The target was an N-acetyltransferase domain-containing protein from Thermoplasmatales.

Target sequence: MSVVVKKLVEEDAEIVQEIATASWNFTYKGIYDYEYIEHWLTDHYSLEGIKKDLRKSLSEDGLLFLGAFTDSLCVGFMECKFSHGEADLLRLYVRPEKVGQGYGKALLQHAENLFVKHSIKKCILEVNLKNSRAIIFYKNFGFRITEIRDDDYLMVKDYQTF

Starting minibinder sequence: QEESEEEERLERMIRQAERIIEALLELYRQADDDEEKEVILDEIIGWLLYLNRLQRRRRGRGGGQSSSRHHAQL

Predicted structure:
């Protein structure tokens, strides 16, 4: 089974919204209440908002919005931004039925290849304290916990650049 | 004062490590999968070792010799 990782385009906005909705409900059930999840999805994953972010990623050098595809089906997405030698991993979600099959790894490996090309020395992310699957995923990918901020860990990975 | 600011920083680092360990212990307690427990436990052990180093540094600062004999690793 082959996986293709590529930049998403504006026409992928509905797929991104679908994946985000399913993934948020799967991931944060039991961490946040239902009303919080629904308000967050409404506020931050509106179709028009996603389209705007996708347009920005195609026109700006410091914003990356990737999708993972298998058999022409988008199964996950990732968004990060970078400037001044640092990357902020903002979003990384895989369809719930596809979790644990290497798609998150494929997305992040692709992004890291681009980090090297752009001389990124550090990637930073925040992950909820109770999101064990994500914490373990990032730890196994070489991220380390550096501090706690409210209900999140701050995790960091450092890169050597040549 | 510079010495007071360093003491406050060390205390913040200790409280941070303690909070992280507490959160990881809760995560460990809730984990069902042995493989997940192993990963979480490994992280807890690392933070406990780090906390121990910070606590030793705090006790050493209270007894106060020149920092030239010790290197803080953070």
């Amino acid at each position: 089974m082959s996986v293709v990782v590529k930049k998403l385009v504006e026409e992928d906005a509905e797929i991104v919204q679908e994946i985000a909705t399913a993934s948020w409900n799967f991931t944060y059930k039991g961490i946040y209440d239902y009303e919080y999840i629904e308000h967050w999805l409404t506020d931050h994953y509106s179709l028009e908002g996603i389209k705007k972010d996708l347009r920005k990623s195609l026109s700006e050098d410091g914003l990356l919005f990737l999708g993972a595809f298998t058999d022409s089906l988008c199964v996950g997405f990732m968004e990060c931004k970078f400037s001044h030698g640092e990357a902020d991993l903002l979003r990384l979600y895989v369809r719930p039925e596809k979790v644990g099959q290497g798609y998150g790894k494929a997305l992040l490996q692709h992004a890291e290849n681009l980090f090297v090309k752009h001389s990124i020395k550090k990637c930073i992310l925040e992950v909820n304290l109770k999101n064990s699957r994500a914490i373990i995923f990032y730890k196994n990918f070489g991220f380390r916990i550096t501090e706690i901020r409210d209900d999140d860990y701050l995790m960091v990975k450092d890169y050597q650049t040549f | 004062q510079e010495e007071s600011e360093e003491e406050e920083r060390l205390e913040r680092m200790i409280r941070q490590a303690e909070r992280i360990i507490e959160a990881l212990l809760e995560l460990y307690r809730q984990a069902d999968d042995d493989e997940e427990k192993e990963v979480i436990l490994d992280e807890i052990i690392g933070w406990l070792l780090y906390l121990n180093r910070l606590q030793r540094r705090r006790r050493g600062r209270g007894g106060g010799q020149s920092s030239s004999r010790h290197h803080a690793q953070l």

All structures and binding effects described here, however plausible, were computed rather than measured.

When G46Y was modeled in the binder's second helix, the complex was predicted to be stabilized. Neither glycine nor tyrosine made steady contact with the target, although binder R19 gained a hydrogen bond to the backbone of target D150. Replacing a flexible glycine may have steadied the helix. This mutant became the parent.

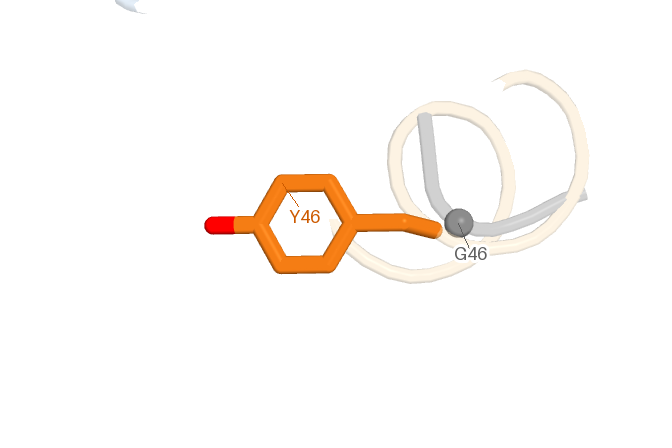
G46Y, with no target residue near enough to draw; close-ups show old side chains in gray, new ones in orange and target residues in blue. In every panel, a dashed line is a polar contact in that particular model; a bond that most other predictions lack is treated as absent in the text.

For Q16L+A23Q+E43R, the predicted binding verdict was much worse, with no reliable pose. In the parent, Q16 hydrogen-bonded to the backbone of target I148, A23 sat loosely against it, and E43 formed a salt bridge with target K139. A leucine side chain cannot hydrogen-bond, and arginine would likely repel the lysine, but neither effect was isolated.

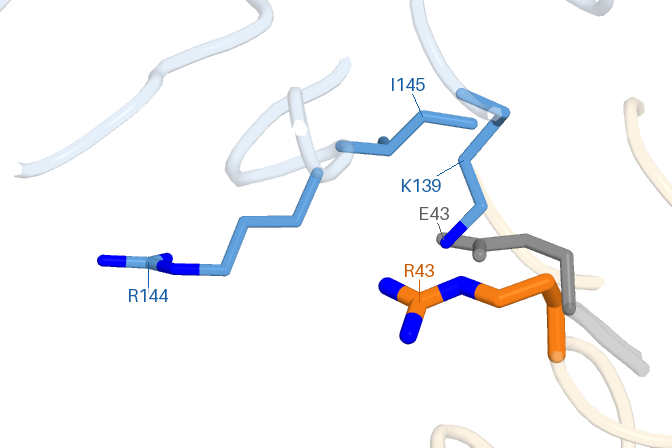
E43R, overlaid on the parent's pose, with target K139, R144 and I145.

The binder was altered by I20H+L24Y+E43S, and its modeled grip loosened sharply, leaving its placement uncertain. I20 had lain against target I145, E147, I148 and Y153, and L24 against Y153. More polar rings probably suited this largely hydrophobic patch poorly, while serine could not replace the E43 salt bridge.

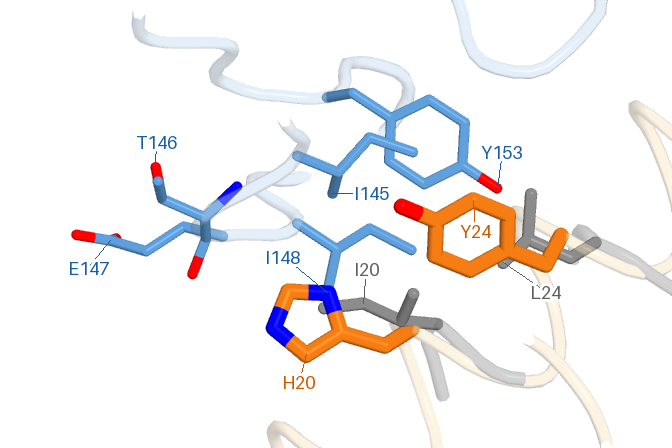
I20H+L24Y, overlaid on the parent's pose, with target I145, T146, E147, I148 and Y153.

Modeling L27M+E36D+G60A gave a complex predicted to be more stable. Near the end of the first helix, L27 had touched target K130 and S132, whereas M27 lay on S132 and I135, perhaps because its flexible chain could reach the isoleucine. D36 retained the contact with target I136, and position 60 stayed off the interface. All three mutations were carried forward, their separate contributions unknown.

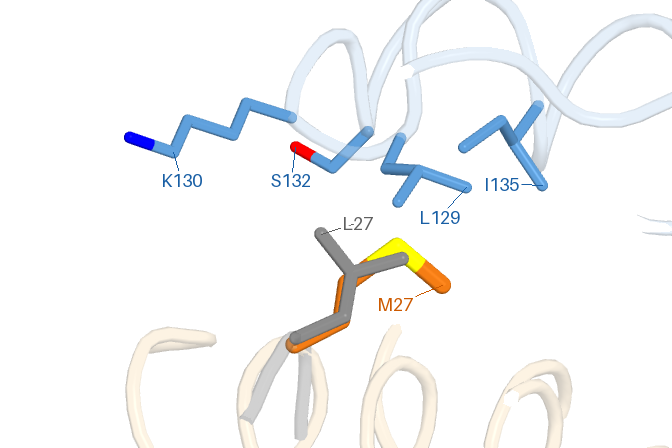
L27M with target L129, K130, S132 and I135.

With I20M+M27F+W47N, the computed verdict was far poorer binding, and the mutant found no dependable pose. It changed the residues covering both the target's strands (binder I20 and W47) and its helix (binder M27). Asparagine gave up the broad ring that had rested on target I145 and T146, but any of the three mutations could have been responsible.

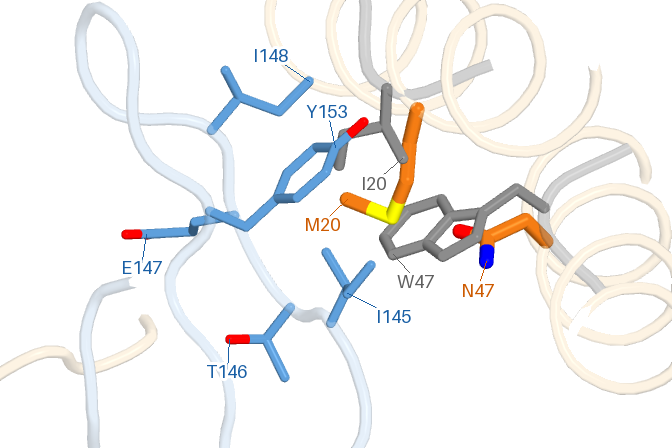
I20M+W47N with target I145, T146, E147, I148 and Y153.

R12Y+A31L tightened the binder's predicted grip. Neither position had held a steady contact before. Now Y12 hydrogen-bonded to target E147, and L31, in the loop between the binder's helices, reached target I136, a natural hydrophobic partner. Binder M27 also picked up target K130. The interface had grown at both ends, which may explain the gain, and this mutant became the parent.

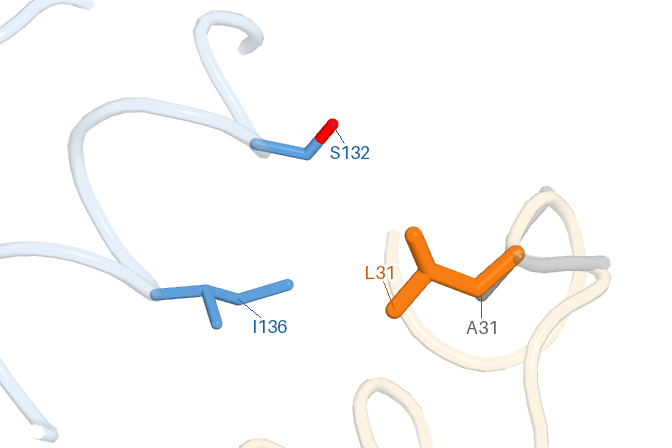
A31L with target S132 and I136.

When L31V+D36F was modeled, the complex was predicted to be strongly destabilized. The shorter valine lost target I136 and only grazed S132, and binder M27 lost target K130. F36 touched I136 just as aspartate had, so its ring brought no new partner. Lost reach at position 31 and excess bulk at 36 were both plausible causes.

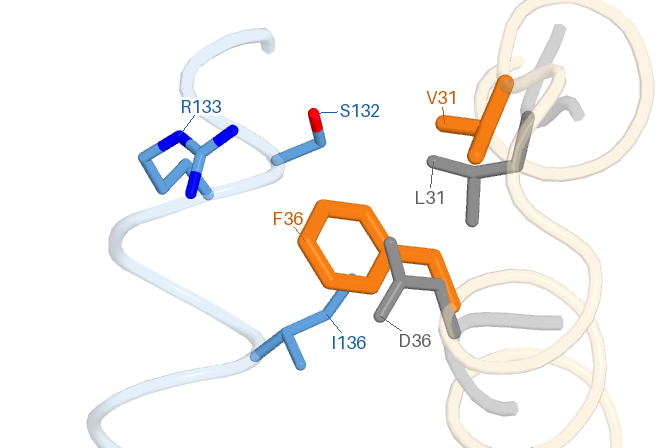
L31V+D36F with target S132, R133 and I136.

The verdict on M13Q+E22A was that predicted binding held steady. Both positions lay in the first helix and had no lasting contact with the target before or after. The parent was kept.

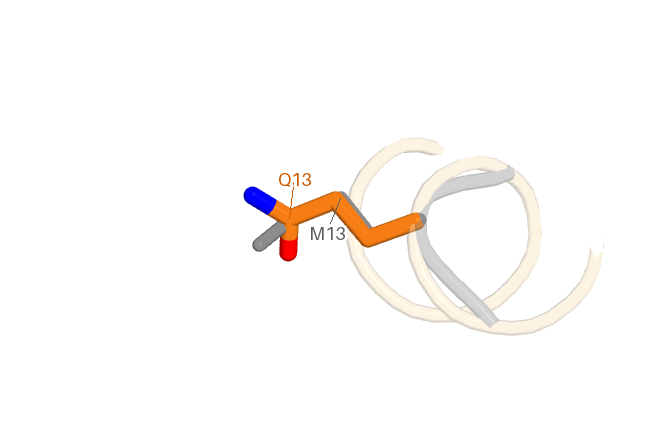
M13Q, with no target residue close enough to show.

E5P left the modeled grip about as it was. Proline usually disrupts a helix, but this one sat near the binder's N-terminus and, like the glutamate, made no steady target contact. It was not adopted.

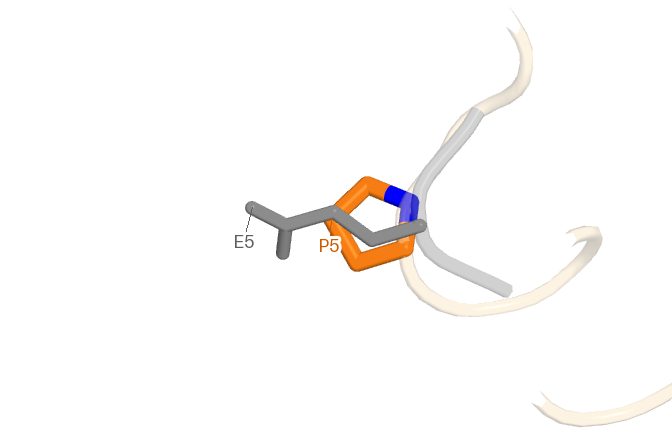
E5P, with no target residue in drawing range.

Once M27F+D36E was introduced, the computed complex was much less stable. F27 kept target S132 and I135 and traded K130 for I136, while E36, the starting residue, still touched I136. A rigid ring may have fitted this spot less well than methionine, but the contacts did not explain so large a drop, and the two mutations were not separated.

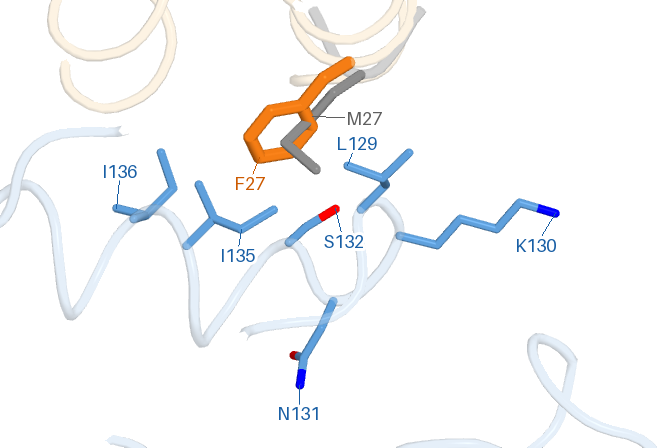
M27F with target L129, K130, N131, S132, I135 and I136.

For E3M+W47Q+H71E, the predicted verdict was little change. Positions 3 and 71 stayed off the interface. Q47 replaced the tryptophan's packing on target I145 and T146 with a hydrogen bond to the I145 backbone. Binder Y12 and Q16 settled against target E147, and L24 against I145, while R19 lost its bond to target D150. These exchanges apparently balanced, suggesting that position 47 did not require a ring. The parent remained in place.

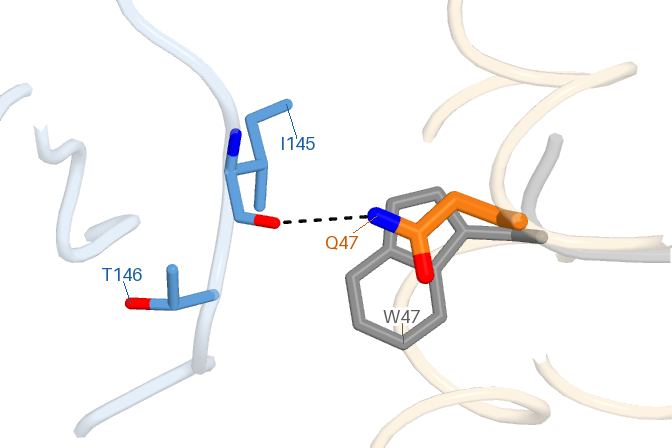
W47Q with target I145 and T146.

The binder was given Q16V+R19W, and its predicted hold weakened greatly. V16 lost the hydrogen bond to the backbone of target I148 and scarcely reached that residue. W19 spread over target I148, R149 and D150 but lacked arginine's bond to the D150 backbone. Added nonpolar surface seemed a poor substitute for polar groups matched to exposed backbone.

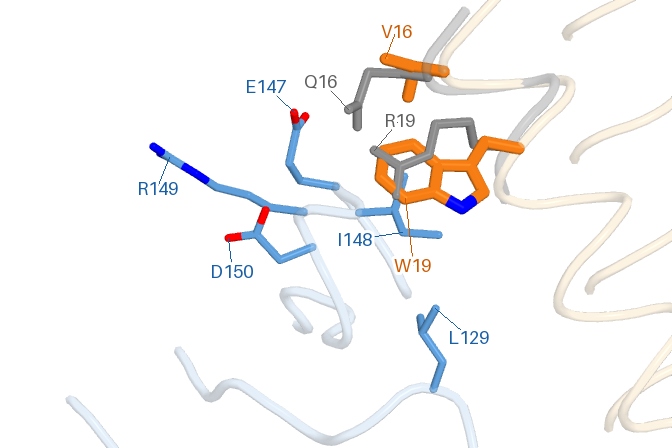
Q16V+R19W with target L129, E147, I148, R149 and D150.

When Q16F+L24W was modeled, the complex was predicted to be severely destabilized, and no trustworthy pose emerged. Phenylalanine could not make the Q16 hydrogen bond to target I148, and tryptophan may have been too large for the space L24 filled beside target Y153. Either could have accounted for the loss.

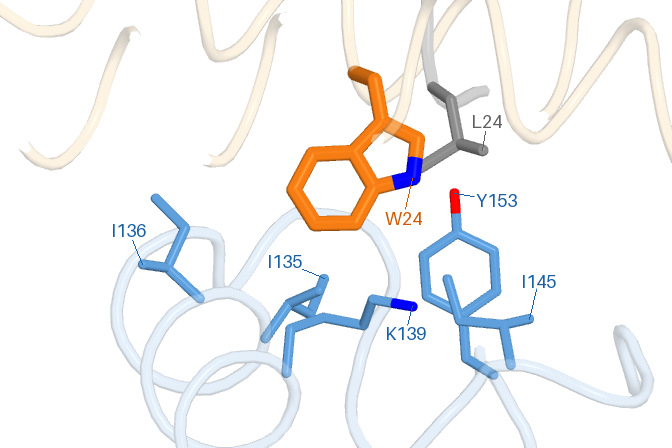
L24W with target I135, I136, K139, I145 and Y153.

The computed binding verdict for E2P+A23L+Q30E was essentially unchanged. Positions 2 and 30 had no steady target contact. L23 pressed against target L129 and Y153, which alanine had only brushed, and binder D42 gained a salt bridge to target K139. However, Y12 and R19 lost their hydrogen bonds, and M27 lost target K130. Gains and losses seemed to cancel, and the parent was retained.

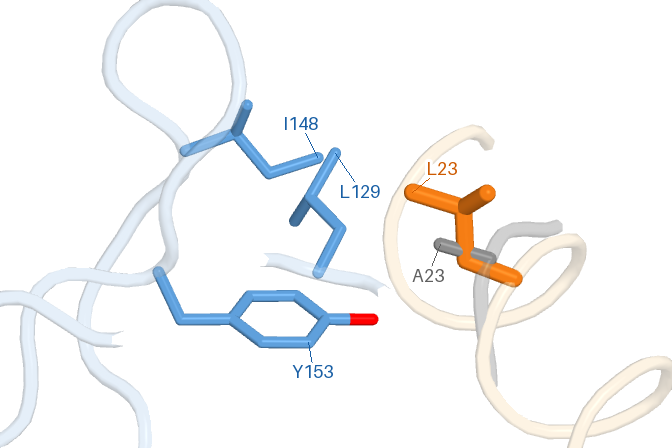
A23L with target L129, I148 and Y153.

R19A+E43N loosened the predicted grip. A19 still touched target I148 but could not bond to D150. The shorter, neutral N43 hardly reached target K139 and I145, losing both the salt bridge and a hydrogen bond that E43 made to the I145 backbone. Since other mutants had lost the R19 bond without a net cost, E43N was the likelier cause, though it was not tested alone.

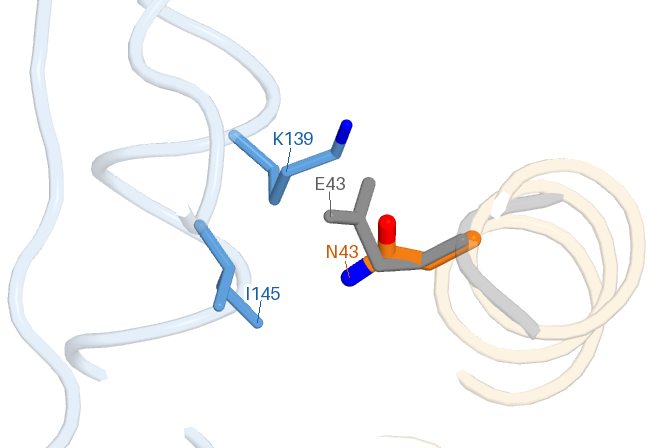
E43N with target K139 and I145.

With E22A modeled by itself, the predicted stability of the complex was about the same. Neither side chain engaged the target, consistent with the earlier result for M13Q+E22A. The parent again stood.

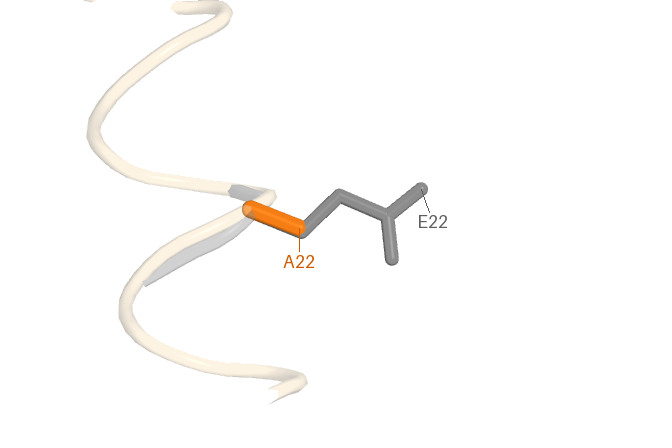
E22A, with no target residue near enough to appear.

The best design carried R12Y+L27M+A31L+E36D+G46Y+G60A. It had a confidently modeled interface and was predicted to bind far better than the starting binder.

Final sequence: QEESEEEERLEYMIRQAERIIEALLEMYRQLDDDEDKEVILDEIIYWLLYLNRLQRRRRARGGGQSSSRHHAQL

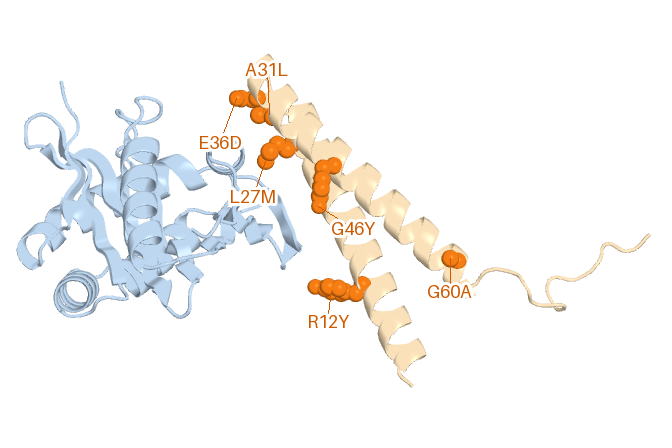
The final complex, with the target in pale blue, the binder in pale orange and side chains that differ from the start as orange spheres.

Overall, the predictions favored hydrophobic side chains of moderate size at the center of the interface: binder I20 and L24 on the target strands around I145, I148 and Y153, M27 on target I135, and L31, V39 and I40 on target I136, with a small D36 alongside. Around these, they favored polar partners, chiefly Q16 for the backbone of target I148 and an acidic E43 for target K139 and the I145 backbone. The hydrogen bonds from Y12 to target E147 and from R19 to target D150 appeared more exchangeable. Binder position 47 accommodated tryptophan or glutamine against target I145, and tyrosine was preferred to glycine at 46 despite making no steady contact.

The predictions argued against nonpolar residues at binder position 16, loss of the acid at 43, replacement of I20, shortening of L31, and aromatic rings at 24, 27 or 36. Each of these was tested only alongside other mutations, so they marked risks rather than individually established causes.